# Mutating an antibody Fv against a DeoR family regulator

The target is a DeoR family transcriptional regulator from Clostridium.

Target sequence: MTQAERQFAIRDYISDKRETSIKELMAEFGVSRNTIRSDLDAITPCTAFEMVPGHGGGIKALPGWSSGRRYLNQEQENLLAELLPGLQPEQQAVMKSILDAFALPKGSRQ

Starting Fv (VH and VL, each numbered sequentially): VH: QVQLQQSGAELVKPGASVKISCKASGYDFTTGWMNWVKQRPGKGLEWIGQILPRLGITNYNGKFKGKATLTADKSSSTAYMQFSSLTSEDSAVYFCARLTYDESRAFDYWGQGTTLTVSS VL: DIQMTQTTSSLSASLGDRVSISCRASQDIDKYLNWYQQKPDGTVKLLIHYANNLASGVPSRFSGSGFGTDYSLTITNLEQEDIATYFCQQVYRIPFTFGAGTKLEIK

Predicted structure:
Amino acid sequence: MTQAERQFAIRDYISDKRETSIKELMAEFGVSRNTIRSDLDAITPCTAFEMVPGHGGGIKALPGWSSGRRYLNQEQENLLAELLPGLQPEQQAVMKSILDAFALPKGSRQ
Amino acid sequence: QVQLQQSGAELVKPGASVKISCKASGYDFTTGWMNWVKQRPGKGLEWIGQILPRLGITNYNGKFKGKATLTADKSSSTAYMQFSSLTSEDSAVYFCARLTYDESRAFDYWGQGTTLTVSS
Amino acid sequence: DIQMTQTTSSLSASLGDRVSISCRASQDIDKYLNWYQQKPDGTVKLLIHYANNLASGVPSRFSGSGFGTDYSLTITNLEQEDIATYFCQQVYRIPFTFGAGTKLEIK
Repeated sequence: MTQAERQFAIRDYISDKRETSIKELMAEFGVSRNTIRSDLDAITPCTAFEMVPGHGGGIKALPGWSSGRRYLNQEQENLLAELLPGLQPEQQAVMKSILDAFALPKGSRQ
Repeated sequence: QVQLQQSGAELVKPGASVKISCKASGYDFTTGWMNWVKQRPGKGLEWIGQILPRLGITNYNGKFKGKATLTADKSSSTAYMQFSSLTSEDSAVYFCARLTYDESRAFDYWGQGTTLTVSS
Repeated sequence: DIQMTQTTSSLSASLGDRVSISCRASQDIDKYLNWYQQKPDGTVKLLIHYANNLASGVPSRFSGSGFGTDYSLTITNLEQEDIATYFCQQVYRIPFTFGAGTKLEIK
């Protein structure tokens, strides 16, 4: 399993399990703690999970996030939000549905 | 605060063109829709149109399409409204007004108004 | 286009009075209705947004109400500074449209 393949698999594992730990990821993927930490750092920009101290390094997926979705970046979200006030109601409804479906859930990572 | 400072009164002849400015300060000019409103003496208010300065996207009241042209200069935080082929019907006070960024959709700040007089 | 109707073009009232100004939309505008004050010098100020929310810095003697097609602005304890023309505006659909205005005089 390549580094890239492992990183996708870790992302999908967190999304599926909703809660896990670094210790559990080490066991699941057969790699070291440092390798798991490096992988988590690599996937952080495209995911919405939080690290919880203790218990072997707790990891929680934020509600509403799924690895099977592609999400808008911050620039894209901001642009759509700026357009909203000047749109017709039918356009606003469609634009809001786009934001609801594809905006990254807030309160995670960095 | 937020201030919208409009250019001074204009006296012009029929058939001419004029460009009225609205300089914004106290907020990020690029992120909000700027609106323009016409008021003839003793008359109500008419919405002319709006521009989103970041993209130059405009929406016009069909009544003013082809008559008014809205532009924005992001570097100077200034919105412009240009009229062409002026007639006496264009004599009015013209306002710029900011559309709120949130769901309230209100014109929360207005310029002081620019009086345009079209006279032969 | 959505037509906004203010049937009363002018009002005369005394200091301390309570007045109400009506505004009717030609269709349901889902409370996307604003009220503006234009002073005699021509300056325009937002009073009420989204039918009943008081704008920042506006005295509590101003209030708005309504839903659907029927809206009103109420002013209590009228003061000299309330001499103005009052406009409703729908912001449900573009083109945004205004009522014709109600001119308030104090005497």

All structures here are computer models, and their binding effects are predicted, not measured.

## Trial 1

VH W33L, R54K and R105T with VL R93S make predicted binding far weaker. In the starting template, VH Trp33 and Arg105 hydrogen-bond to the target backbone, while VH Arg54 and VL Arg93 form salt bridges with target Glu82 and Glu90. The variant has no reliable pose, so the loss cannot be assigned to one mutation.

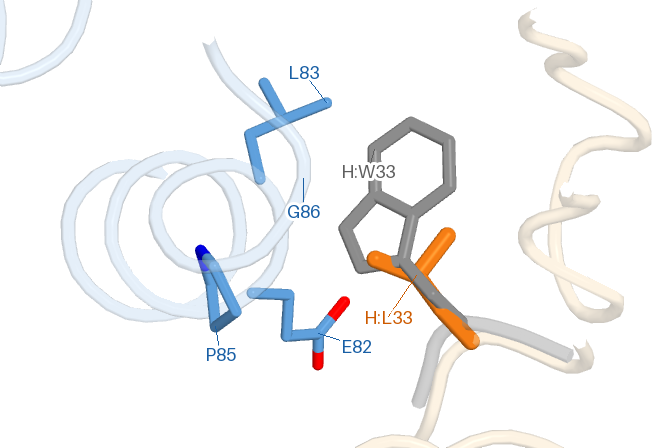
VH W33L, overlaid on the template's pose, with the old side chain gray, the new one orange and target Glu82, Leu83, Pro85 and Gly86 blue. Dashes in these pictures mark polar contacts in a single prediction; the text goes by what most predictions agree on, which may be fewer bonds.

## Trial 2

With VH L52F, predicted binding is stronger. Leucine at this CDR-H2 position touches only target Leu83, whereas phenylalanine also reaches Leu79 and Glu82. The broader ring probably covers more of this largely nonpolar helix face, outweighing a few contacts lost by VH Trp33 and Arg54. This variant becomes the template.

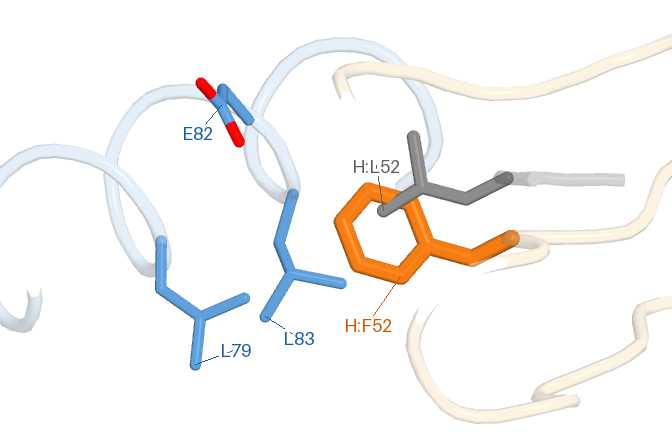
VH L52F beside target Leu79, Glu82 and Leu83.

## Trial 3

Pairing VH F52Y with VL R93Q weakens predicted binding. Tyrosine keeps the ring's contacts and adds a hydrogen bond to target Glu82. Glutamine still rests on target Pro89 but, being neutral, loses the salt bridge to Glu90. That loss may outweigh the new bond, though neither mutation is tested alone.

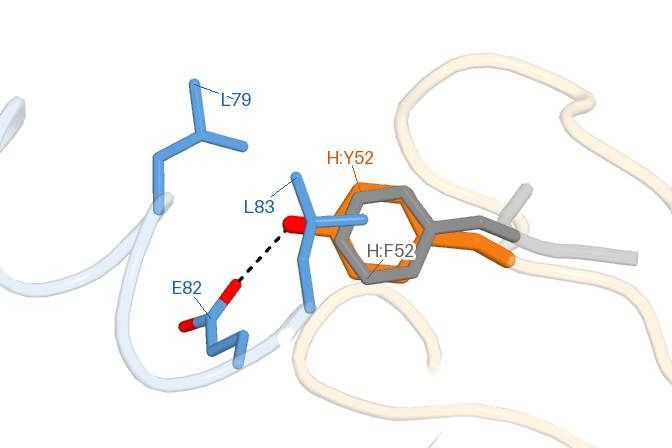
VH F52Y beside target Leu79, Glu82 and Leu83.

## Trial 4

VH R54K and VL I94L together strengthen predicted binding. Lysine preserves the salt bridge to target Glu82. Leucine, in CDR-L3, lies against target Gln88 and hydrogen-bonds to it through its own backbone, just as isoleucine does. These unchanged contacts do not explain the gain. Both mutations join the template.

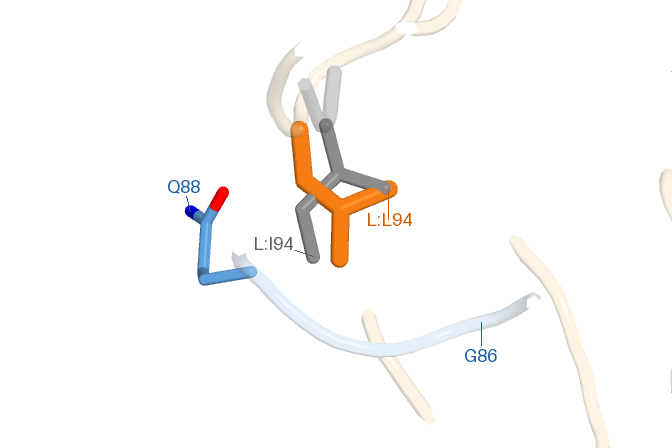
VL I94L near target Gly86 and Gln88.

## Trial 5

Predicted binding is much weaker with VH K54T and R105S plus VL R93Q and L94M. Three positive side chains disappear: the partners of target Glu82 and Glu90, and VH Arg105, which bonds to the backbone of target Pro85 and Leu87. Neutral, shorter replacements probably cannot do these jobs, but the model settles on no clear pose.

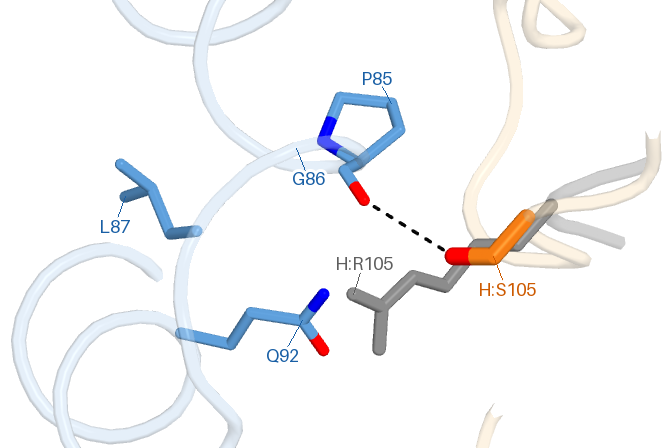
VH R105S near target Pro85, Gly86, Leu87 and Gln92.

## Trial 6

Combining VH A106Y with VL Y32E, N53K and Y92R gives stronger predicted binding. The first three positions make no consistent target contact before or after, and VL Arg92 only grazes target Pro89, where tyrosine sat firmly.

The gains appear elsewhere. VH Tyr101 now packs against target Leu84 and Pro85, and VH Asn59 hydrogen-bonds to the backbone of target Gly86. The mutations may act indirectly by repositioning the loops, though none can be credited individually. All four enter the template.

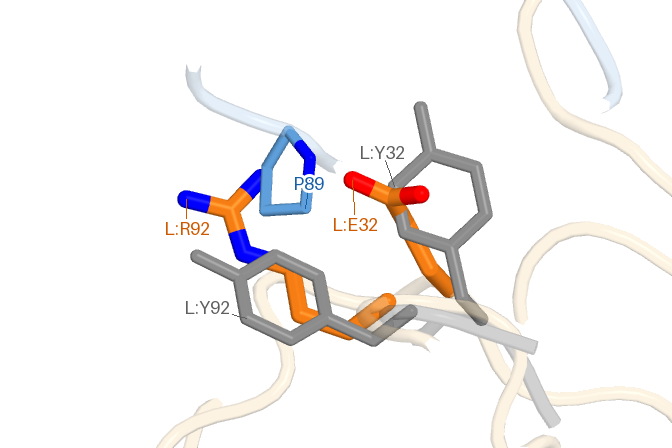
VL Y92R and Y32E, shown with target Pro89.

## Trial 7

VH T31V, Q50L, L99V and Y101G sharply weaken predicted binding. In the template, VH Thr31 touches target Glu82, VH Gln50 bonds to the Gly86 backbone, and VH Leu99 meets Pro85. VH Tyr101 covers target Leu84 and Pro85 and hydrogen-bonds to Lys96. No dependable pose emerges, plausibly because leucine cannot supply glutamine's bond and glycine removes the ring altogether.

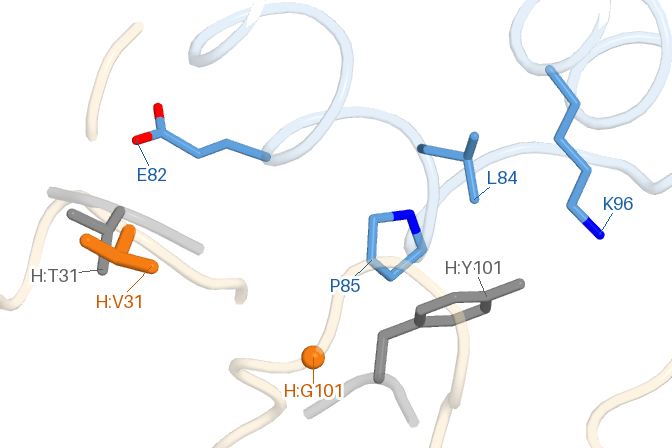
VH Y101G and T31V, overlaid on the template's pose, with target Glu82, Leu84, Pro85 and Lys96.

## Trial 8

For VH L55H with VL L94F, predicted binding is far weaker. The more polar histidine nearly loses leucine's contact with target Leu79. Phenylalanine keeps the Gln88 contacts and spreads onto target Gly86 and Leu87, while VL Arg92 settles against Pro89. Lost hydrophobic packing or a poorly fitting ring could be responsible. Either way, extra contacts do not guarantee improvement.

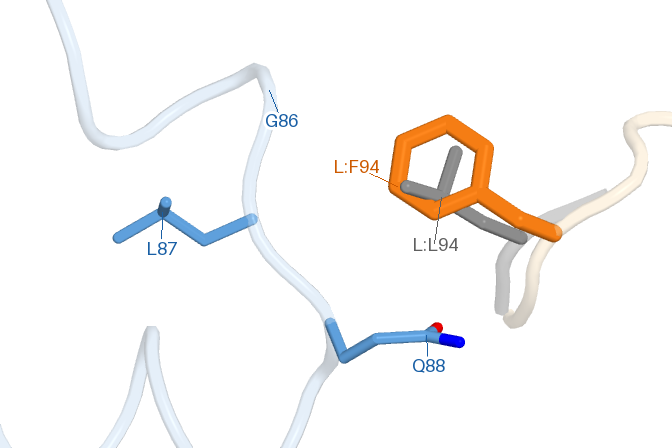
VL L94F beside target Gly86, Leu87 and Gln88.

## Trial 9

On its own, VH W33I weakens predicted binding. The CDR-H1 tryptophan lies against target Leu83 and Gly86 and hydrogen-bonds to the Leu83 backbone. Isoleucine has no side-chain donor and only brushes this patch, suggesting that the site needs the indole's breadth, its NH group, or both.

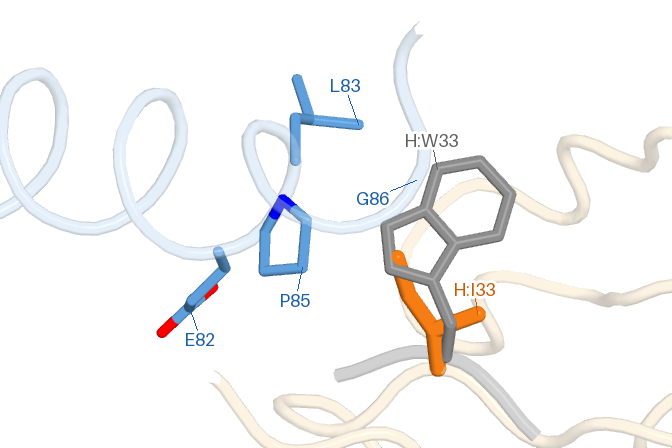
VH W33I near target Glu82, Leu83, Pro85 and Gly86.

## Trial 10

VH R105L and VL R93V leave predicted binding much weaker. Both swap arginine for a nonpolar side chain, which can neither bond to the backbone of target Pro85 and Leu87 nor pair with Glu90. The pose is uncertain, but hydrophobic bulk appears to be a poor substitute at one or both sites.

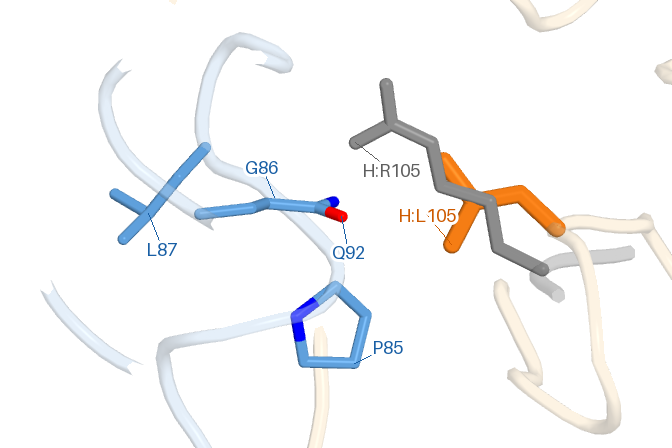
VH R105L near target Pro85, Gly86, Leu87 and Gln92.

## Trial 11

Predicted binding is about the same with VH T31S and VL L94M. Serine, a methyl group smaller than threonine, almost loses touch with target Glu82. Flexible methionine retains the Gln88 contacts and extends to target Gly86 and Leu87. Both mutations may be harmless, or their effects may cancel. The template stays unchanged.

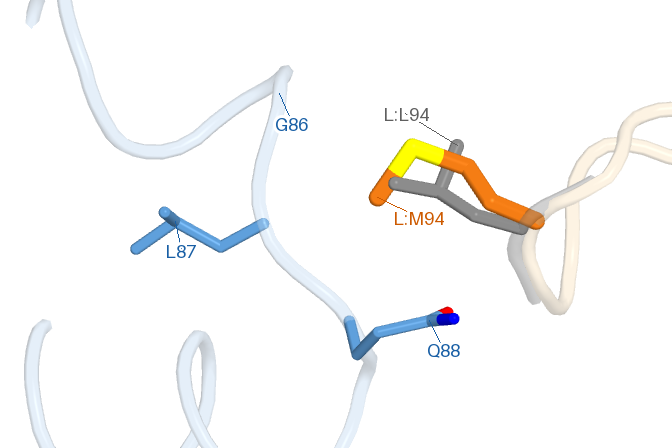
VL L94M beside target Gly86, Leu87 and Gln88.

## Trial 12

VH F52W and K54S, together with VL R92Q and L94P, make predicted binding far weaker. Tryptophan may crowd the helix where phenylalanine fits, serine cannot form the salt bridge to target Glu82, and proline lacks a backbone NH to offer target Gln88. VL Arg92 has little contact to lose. Without a trustworthy pose, these explanations remain tentative.

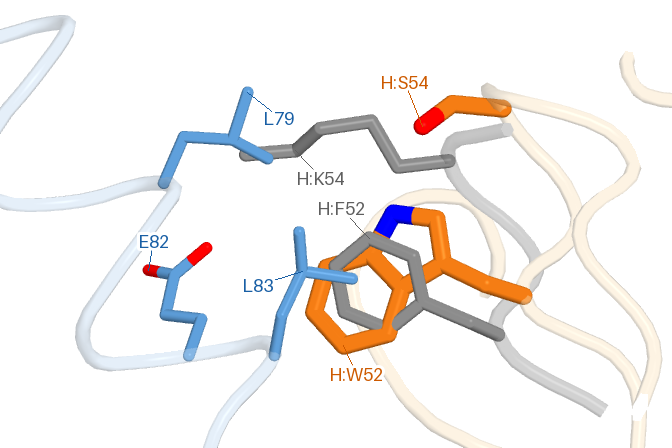
VH F52W and K54S near target Leu79, Glu82 and Leu83.

## Trial 13

With VH W33M, F52A and L99A plus VL L94K, predicted binding is considerably weaker. The VH mutations shrink side chains that cover the target between Leu79 and Gly86, while lysine puts a charge where leucine meets target Gln88. Lost packing is a likely cause, although the model cannot place this variant reliably.

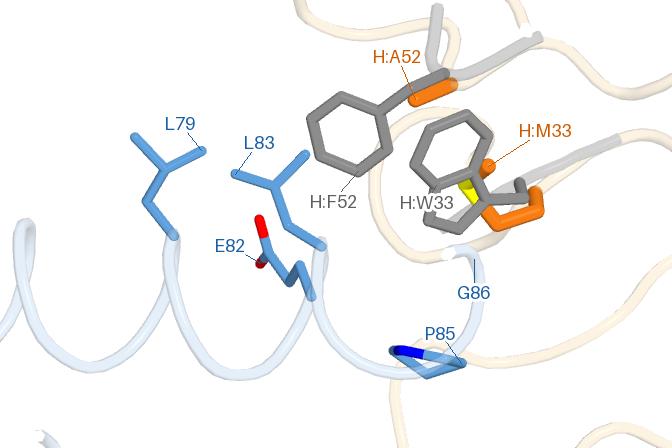
VH W33M and F52A, overlaid on the template's pose, with target Leu79, Glu82, Leu83, Pro85 and Gly86.

## Trial 14

The single mutation VH L99R greatly weakens predicted binding. This CDR-H3 leucine rests against the nonpolar ring of target Pro85, and with arginine no convincing pose remains. A long, charged side chain probably cannot be accommodated there.

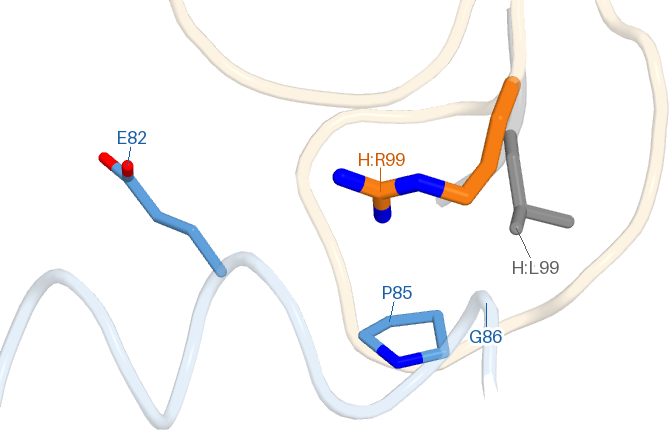
VH L99R near target Glu82, Pro85 and Gly86.

## Trial 15

VH W33Q, F52K, L55M and R105M yield far weaker predicted binding. Polar side chains replace both rings on target Leu83, and methionines replace the leucine on target Leu79 and the arginine that bonds to the Pro85 and Leu87 backbone. The pose is again unresolved, so the individual effects cannot be separated.

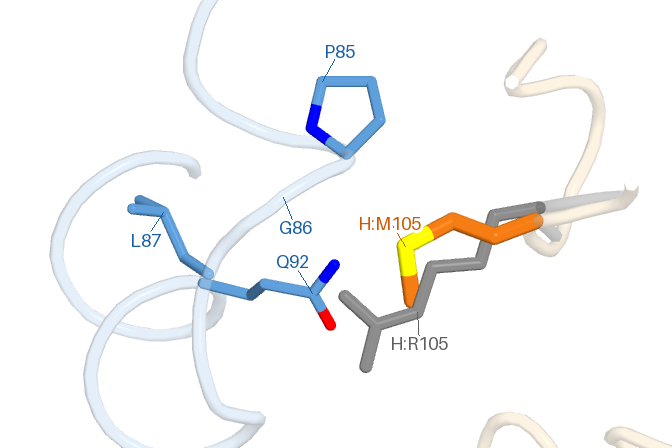
VH R105M, overlaid on the template's pose, with target Pro85, Gly86, Leu87 and Gln92.

## What this target wants from a binder

The best design is the template from trial 6, carrying VH L52F, R54K and A106Y and VL Y32E, N53K, Y92R and I94L. Its predicted binding is far stronger than the starting Fv's, and its modelled interface is moderately confident.

Final Fv: VH: QVQLQQSGAELVKPGASVKISCKASGYDFTTGWMNWVKQRPGKGLEWIGQIFPKLGITNYNGKFKGKATLTADKSSSTAYMQFSSLTSEDSAVYFCARLTYDESRYFDYWGQGTTLTVSS VL: DIQMTQTTSSLSASLGDRVSISCRASQDIDKELNWYQQKPDGTVKLLIHYANKLASGVPSRFSGSGFGTDYSLTITNLEQEDIATYFCQQVRRLPFTFGAGTKLEIK

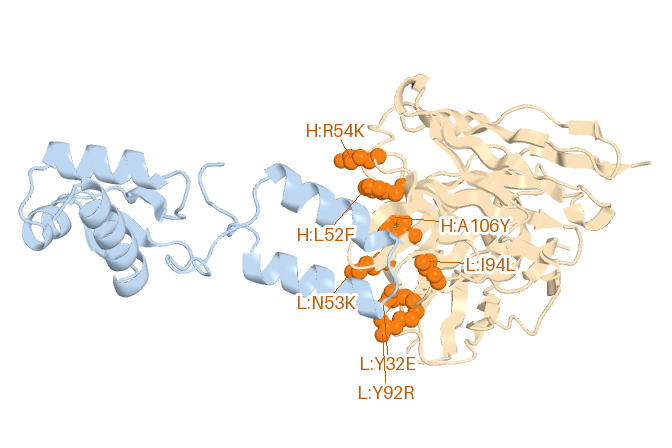
The final complex, with the target pale blue, the binder pale orange and side chains that differ from the start as orange spheres.

The predictions favor aromatic and aliphatic cover over target Leu79 to Gly86, supplied by VH Trp33, Phe52, Leu55, Leu99 and Tyr101. Single mutations support Trp33, Phe52 and Leu99 most directly.

Around that patch, the favored designs keep positive charges at VH 54 and VL 93, facing target Glu82 and Glu90. They also offer hydrogen-bond donors to the target backbone from VH Trp33, Gln50, Asn59 and Arg105. At VL 94, leucine or perhaps methionine suits target Gln88, with the backbone hydrogen bond intact.

The predictions argue against shrinking VH Trp33 or putting arginine at VH 99. Removing the salt bridges or VH Arg105 also looks unfavorable, although that evidence comes only from combined mutations.